Mutating a minibinder against a 2Fe-2S ferredoxin-type protein

The target is a 2Fe-2S ferredoxin-type domain-containing protein from Pseudomonadota.

Target sequence: MRSPPVADDNTAFTVKLAQSGQSIEVPAGGTILFSLLEAGIEVPFSCGHGICGTCETEVVEGRPDHRDFILTDEEKAENKTIMICCSRSRTDKLVLDI

Starting minibinder: SRRRLLEMFQAIERGIERSIEKQRGAEAILVARHHAEVILMYARDPEFADLRRELREILEYGPDDDGEYVLRRLRRIAREAIRRLQ

The two are predicted to dock like this:
């Protein structure tokens, strides 16, 4: 179990793609990665488990809910990047540099 | 396919290198154990049986163990898996 219990249940949120302006909904049961792939947006990925860093993506706005095992605690606190294969959002909207 | 598995393990090895550079102490152990669990999910063919045994040993390390040593051991295991797939 992650940190204390009132932390996140997975909730739906919106991802806005900064370069295209497109908005993608990420359902509670889904991931950013697969929501983007389902919408036809090509993004890099490999392991799908937050351990390789291939899916690392720049965050323009919003606060990630980091669930990876590659960023350090300091890097996570900076909120500059996110592992889209496993991490989610603490804000209703997350703007990614895609 | 073996090509996709090779590419995945090469990416995982790059992640291990990043962790060796940046992770310390108990956090390094947590990272190493999670990497081992993921590699175990995918290294299922009989040719990897010895490496699976070594990966299960990675899972036995605790937060007080030498994280850099454990990550380097994990790296050697990943590199051997990669070598066999090439």
């Amino acid at each position: 179990m992650r940190s204390p219990p009132v932390a996140d249940d997975n909730t739906a949120f919106t991802v806005k793609l900064a370069q295209s302006g497109q908005s993608i909904e990420v359902p509670a049961g889904g991931t950013i990665l697969f929501s983007l792939l389902e919408a036809g947006i090509e993004v890099p990925f490999s392991c799908g488990h937050g351990i390789c860093g291939t899916c690392e993506t720049e965050v323009v706005e919003g606060r990630p809910d980091h669930r990876d095992f590659i960023l350090t605690d300091e890097e996570k606190a900076e909120n500059k990047t996110i592992m889209i294969c496993c991490s989610r959002s603490r804000t209703d909207k997350l703007v990614l540099d895609i | 396919s073996r090509r996709r598995l090779l590419e995945m393990f090469q990416a995982i090895e790059r992640g291990i290198e990043r962790s060796i550079e940046k992770q310390r102490g108990a956090e390094a152990i947590l990272v190493a154990r999670h990497h081992a669990e993921v590699i175990l999910m995918y290294a299922r063919d009989p040719e990897f049986a010895d490496l699976r045994r070594e990966l299960r040993e990675i899972l036995e390390y605790g937060p007080d163990d030498d994280g850099e040593y454990v990550l380097r051991r994990l790296r050697r295991i990943a590199r051997e898996a990669i070598r066999r797939l090439q």

The structures, and every verdict on whether a mutation strengthens binding, weakens it or leaves it alone, are computed rather than measured.

Trial 1 makes Ile12Tyr in the binder's first helix, where the isoleucine rests against target Cys47 and Ile51. Predicted binding is much weaker than for the starting design, so the mutation is dropped. The variant cannot be placed reliably on the target, which leaves its contacts unknown. Probably this nonpolar spot suits a compact aliphatic side chain and has no room for a phenol ring.

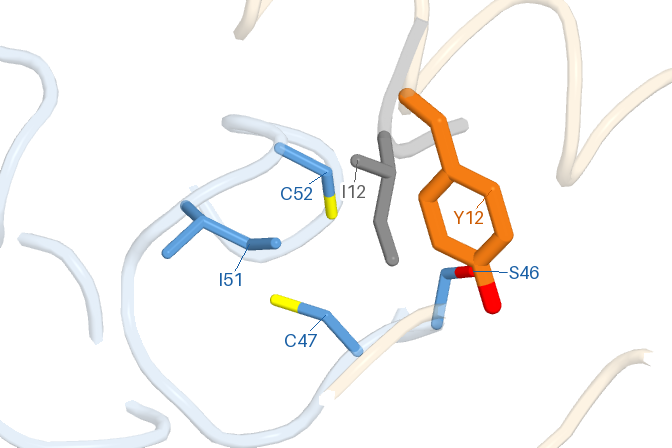
Ile12Tyr, with the old side chain in gray, the new one in orange, and target Ser46, Cys47, Ile51 and Cys52 in blue. The close-ups each come from a single predicted structure, whose polar contacts are dashed; a bond that most other predictions lack is treated as absent in the text.

Trial 2 combines Arg18Met and Val31Leu. Binder Arg18, in helix 1, forms a salt bridge with target Glu56 and lies against Ile70, while Val31, in helix 2, touches target Phe69. The pair is predicted to be very harmful and is discarded. No trustworthy complex emerges. Methionine cannot keep the salt bridge and leucine may crowd the phenylalanine, but their effects cannot be separated.

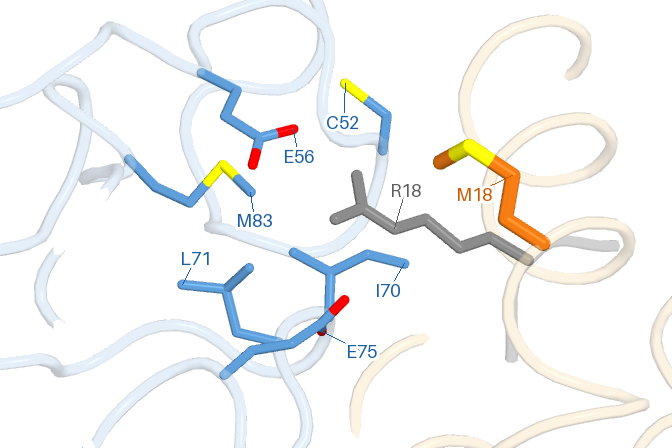
Arg18Met laid onto the earlier design's pose, near target Glu56, Ile70 and Glu75.

Trial 3 tries Ala11Tyr in helix 1, where the alanine's methyl group meets target Cys52. Predicted binding is far weaker, and the starting design stands. The binder's position becomes uncertain. A reasonable guess is that the helix runs too close to the target here to admit an aromatic ring.

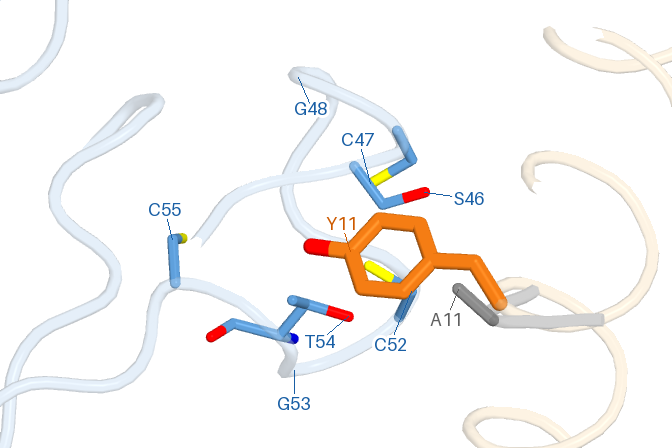
Ala11Tyr superimposed on the earlier pose, with target residues including Ser46, Cys47, Cys52 and Thr54.

Trial 4 pairs Gly15Glu with Glu27Gln. Binder Gly15, in helix 1, only grazes target Ile51, Cys52 and Ile70, and Glu27, in helix 2, sits near the like charge of target Asp73. Together they weaken predicted binding greatly, and neither is kept. There is no dependable structure to inspect. Removing a repulsion ought to be benign, so I suspect the charged side chain forced in beside two isoleucines, though neither mutation is tested alone.

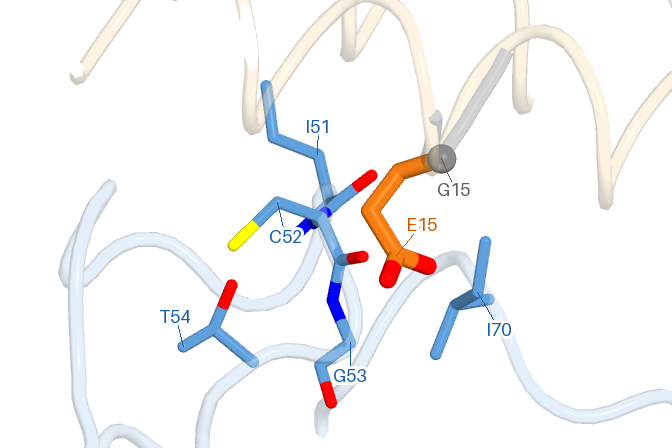
Gly15Glu overlaid on the earlier pose, beside target Ile51, Cys52 and Ile70.

Trial 5 introduces Ala78Phe in binder helix 4, where the alanine has no lasting contact with the target. Predicted binding is stronger, and this becomes the best design so far. Phe78 makes no consistent target contact either, so the interface does not explain the gain. Better packing within the binder is one possibility.

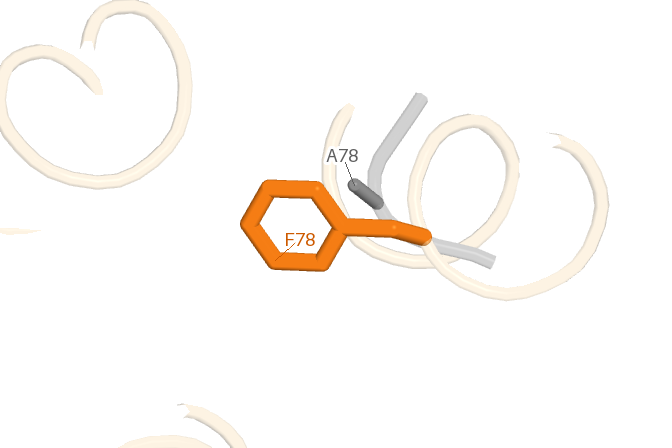
Ala78Phe, with no target residue near enough to be drawn.

Trial 6 adds Ala11Leu to the Phe78 design, replacing the methyl group that touches target Cys52. It is predicted to be very harmful, so alanine stays. As with tyrosine, no convincing binding arrangement is found. Leucine is nonpolar like alanine, which points to size as the likely trouble.

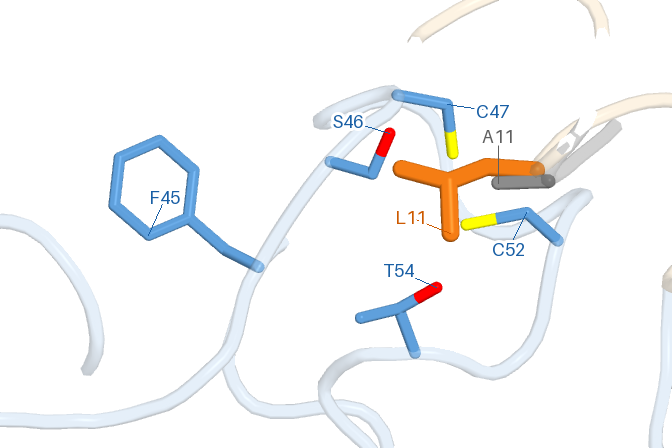
Ala11Leu laid onto the earlier pose, among target Phe45, Ser46, Cys47, Cys52 and Thr54.

Trial 7 makes Arg4Glu and Leu30Glu. Binder Arg4, early in helix 1, has no regular partner on the target, and Leu30, in helix 2, leans on target Phe69. Predicted binding is much stronger, and both mutations join Phe78 in the best design so far.

Glu4 remains without a partner, and Glu30 still lies against Phe69. The visible change is in a binder loop, where Arg24 now hydrogen bonds to the backbone of target Phe69, Ile70 and Leu71, while binder Gln23 gives up its bond to the Ile70 backbone. Arginine is well suited to donating hydrogen bonds to neighboring carbonyls, so this new grip plausibly contributes. Which mutation brings it about is unknown.

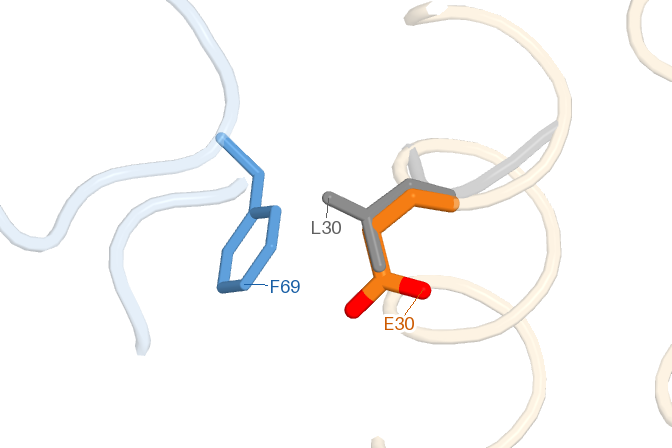
Leu30Glu next to target Phe69.

Trial 8 puts Ala11Gln into this updated binder, at the helix 1 contact with target Cys52. The result is far weaker predicted binding, and the mutation is rejected. Gln11 touches target Ser46 and Cys52 and even hydrogen bonds to Thr54. The added contacts apparently fail to repay the cost of fitting a longer side chain into a tight space.

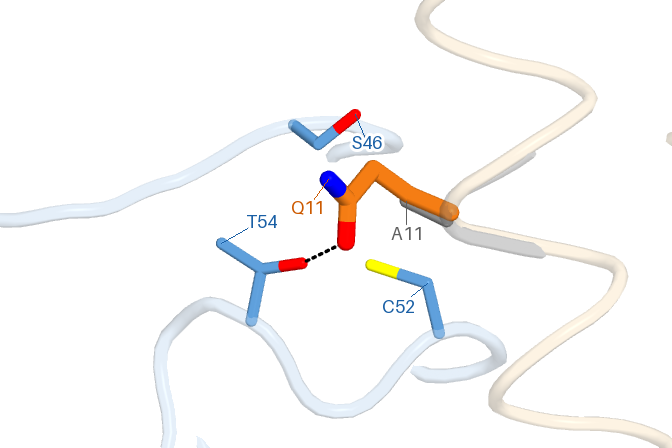
Ala11Gln with target Ser46, Cys52 and Thr54.

Trial 9 tests His34Met in helix 2, where the histidine sits against target Phe69. The swap is predicted to be harmless but brings no clear gain, so the best design so far keeps histidine. Met34 touches the same ring, suggesting that a flexible nonpolar chain can stand in for the imidazole.

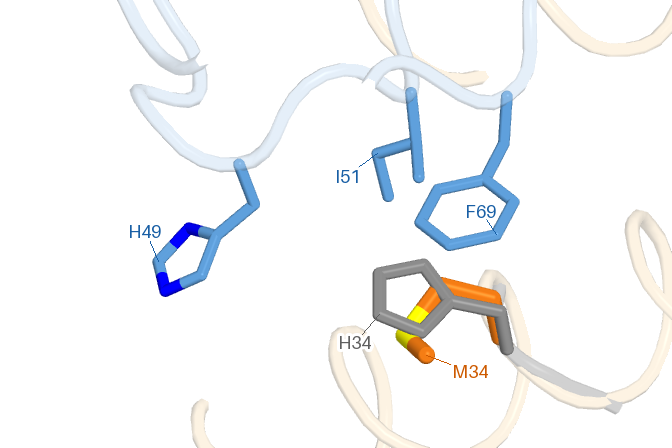
His34Met with target His49, Ile51 and Phe69.

Trial 10 repeats Ala11Tyr, now in the binder carrying Glu4, Glu30 and Phe78, whose alanine still meets target Cys52. Predicted binding is again much weaker, and tyrosine is set aside. This time the ring can be located, against target Ser46 and Cys52. Binder Arg24 loses its backbone hydrogen bonds, and Gln23 regains its bond to target Ile70. Bulk at position 11 seems to shift the binder enough to undo the loop's grip.

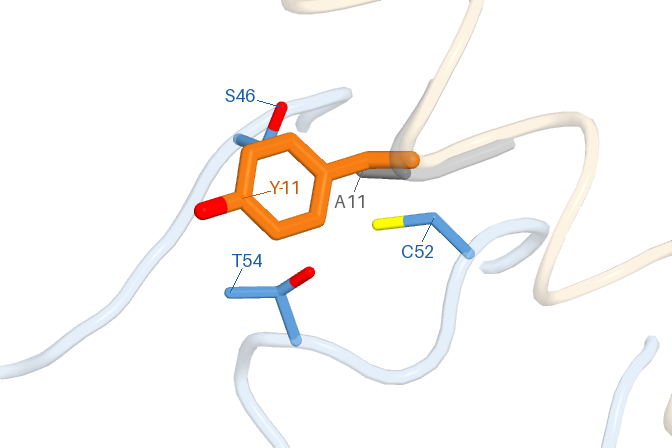
Ala11Tyr beside target Ser46, Cys52 and Thr54.

Trial 11 makes Ala11Ile, offering target Cys52 a branched hydrocarbon in place of the methyl group. This is predicted to be very harmful and is not kept. Ile11 reaches target Ser46 and Cys52, and binder His34 picks up target Ile51. However, binder Ile12 loses target Cys47, and Arg24 loses its bond to the target's Phe69 backbone. Aromatic, polar and aliphatic replacements all fare badly, so lack of space is the simplest reading.

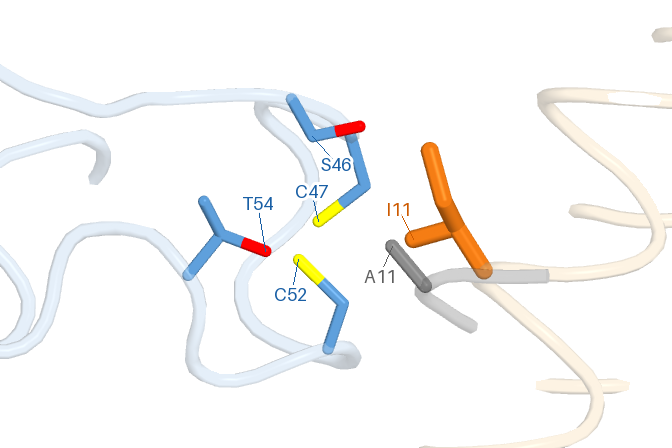
Ala11Ile with target Ser46, Cys47, Cys52 and Thr54.

Trial 12 moves to helix 2 with Val38Leu, where the valine nestles against target His49 and Ile51. Predicted binding weakens sharply, so valine remains. Leu38 keeps both partners, but binder Met41 loses touch with His49. One extra carbon and a different branch point may be enough to hold this end of the helix away from the target.

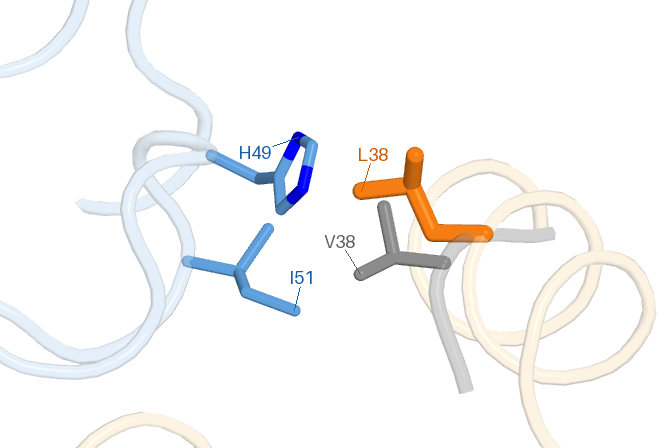
Val38Leu beside target His49 and Ile51.

Trial 13 makes Arg24Tyr in the binder loop. The arginine hydrogen bonds to the backbone of target Phe69, Ile70 and Leu71 and rests on Thr72. Binding is predicted to be far weaker, and arginine is retained. Tyr24 touches Ile70 and Thr72 but bonds only to the Ile70 backbone. A hydroxyl presumably cannot replace the spread of donors on a guanidinium group.

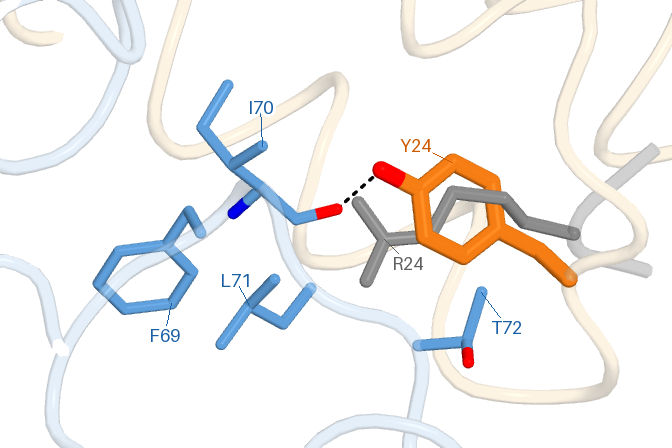
Arg24Tyr with target Phe69, Ile70, Leu71 and Thr72.

Trial 14 combines Arg18Asn and Tyr42His. Binder Arg18 pairs with target Glu56 and touches Ile70, while Tyr42, in helix 2, lies against target His49 and hydrogen bonds to it. The combination is predicted to be very harmful and is dropped. The modelled complex is too uncertain to read. Both replacements are shorter and may fall short of their partners, and asparagine also lacks the charge, so either could be responsible.

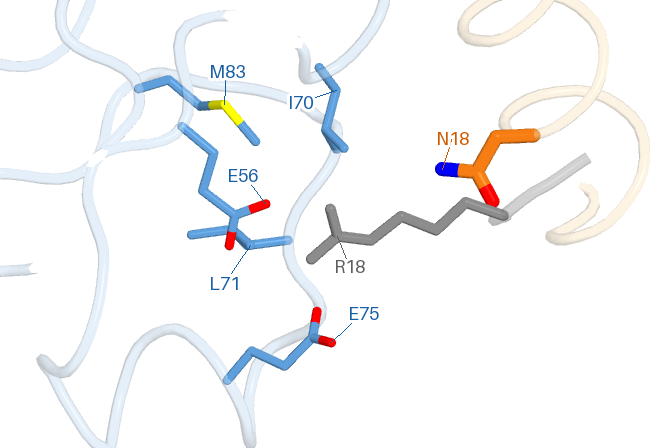
Arg18Asn near target Glu56, Ile70, Leu71, Glu75 and Met83.

Trial 15 tries His34Lys, at the helix 2 histidine that touches target Phe69. It is predicted to be helpful, and Lys34 enters the best design so far. The lysine also lies against Phe69, so no new contact accounts for the gain. Its hydrocarbon stem may cover the ring while its charge suits the generally acidic target or the binder's own Glu30, a helical turn away.

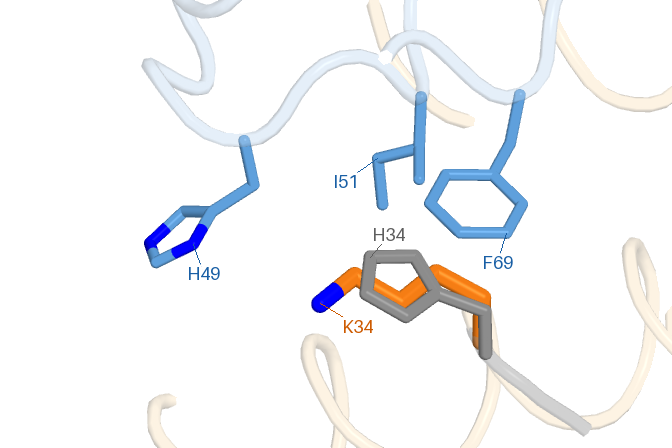
His34Lys with target His49, Ile51 and Phe69.

Trial 16 makes Glu30Asp and Lys34Glu, changing two helix 2 residues that both contact target Phe69. Predicted binding is about the same, so Glu30 and Lys34 stay. Asp30 only brushes the ring, while Glu34 maintains the contact. Binder Arg24 loses its bonds to target Phe69 and Ile70, and binder Lys22 leaves target Thr72. Meanwhile binder Gln23 bonds to the target backbone at Ile70 and Leu71 and touches Thr72. These exchanges may cancel out, and a positive charge at position 34 does not appear essential.

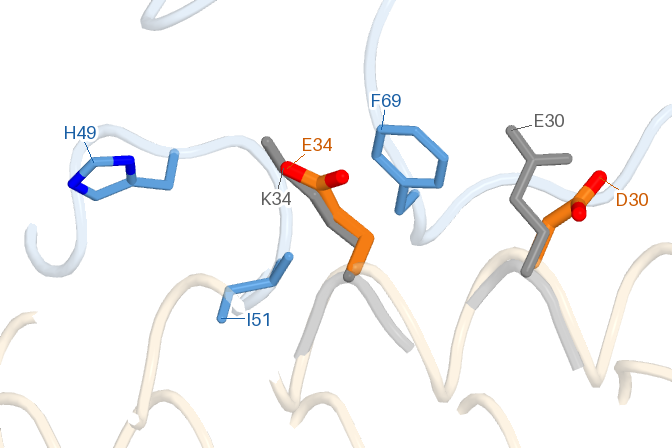
Lys34Glu and Glu30Asp with target His49, Ile51 and Phe69.

Trial 17 pairs Arg18Gln with Tyr42Leu, replacing the arginine that engages target Glu56 and Ile70 and the tyrosine that bonds to target His49. Predicted binding is weaker, and neither mutation is carried forward. Gln18 has no salt bridge and just skims target Cys52 and Ile70, while Leu42 makes no lasting contact. Binder Lys22 gains a bond to the target's Ile70 backbone as Arg24 loses its bond to Phe69. The missing polar links to Glu56 and His49 probably explain the decline, in unknown shares.

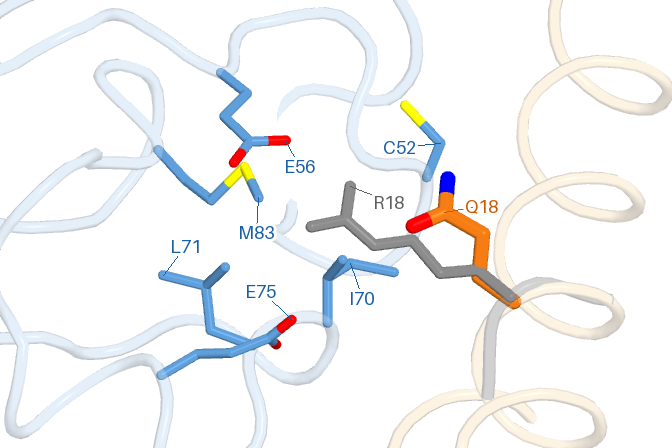
Arg18Gln with target residues including Cys52, Glu56 and Ile70.

Trial 18 makes Arg24Leu, at the loop arginine that bonds to the target backbone from Phe69 to Leu71 and touches Thr72. The mutation is predicted to be harmful and is discarded. Leu24 hardly reaches Thr72, and binder Glu27 no longer rests against target Thr72 and Asp73. The likely cause is that leucine's side chain cannot donate hydrogen bonds. The contacts do not explain why it costs less than tyrosine, which preserves more of them.

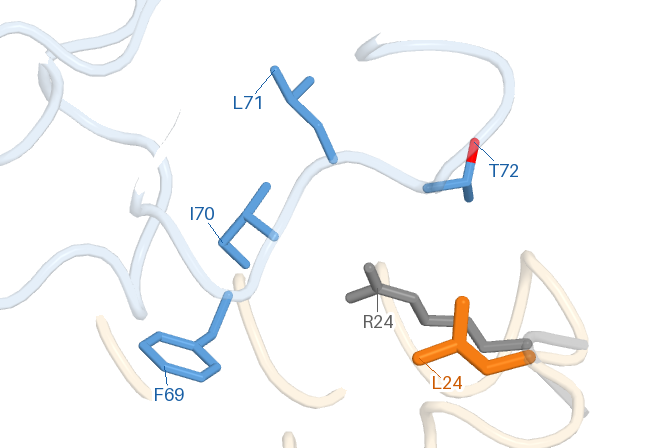
Arg24Leu with target Phe69, Ile70, Leu71 and Thr72.

The best design overall comes from trial 15 and carries Arg4Glu, Leu30Glu, His34Lys and Ala78Phe. Its predicted binding is much stronger than that of the starting design, and its interface is modelled with confidence.

Final sequence: SRRELLEMFQAIERGIERSIEKQRGAEAIEVARKHAEVILMYARDPEFADLRRELREILEYGPDDDGEYVLRRLRRIFREAIRRLQ

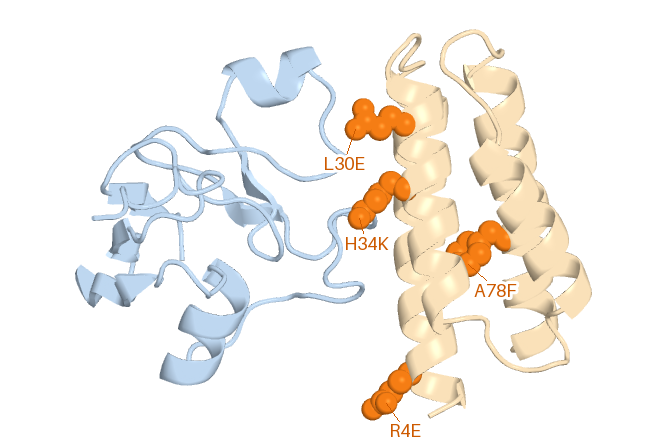
The final complex, with the target in pale blue, the binder in pale orange and the side chains that differ from the start as orange spheres.

The predictions favor a close, mostly nonpolar fit around target Cys47, Ile51 and Cys52, supplied by binder Met8, Ala11, Ile12 and Val38, with His35 hydrogen bonding to the Ile51 backbone. Avoid adding bulk here. Every larger residue tried at position 11, tyrosine at 12 and leucine at 38 are strongly disfavored, and Gly15 is probably best left small, although it was changed only as part of a pair.

Around that patch, the predictions favor long polar side chains that reach specific partners. Binder Arg24, which grips the target backbone from Phe69 to Leu71, has the clearest support. Arg18 facing target Glu56 and Tyr42 facing target His49 also look worth keeping, on the evidence of paired mutations, while the salt bridge from binder Lys22 to target Glu75 is untested.

Target Phe69 is more forgiving. It accepts long charged side chains at binder positions 30 and 34, with glutamate and lysine the pair retained. Away from the interface, the predictions also favor phenylalanine at binder position 78, for reasons the target contacts do not reveal.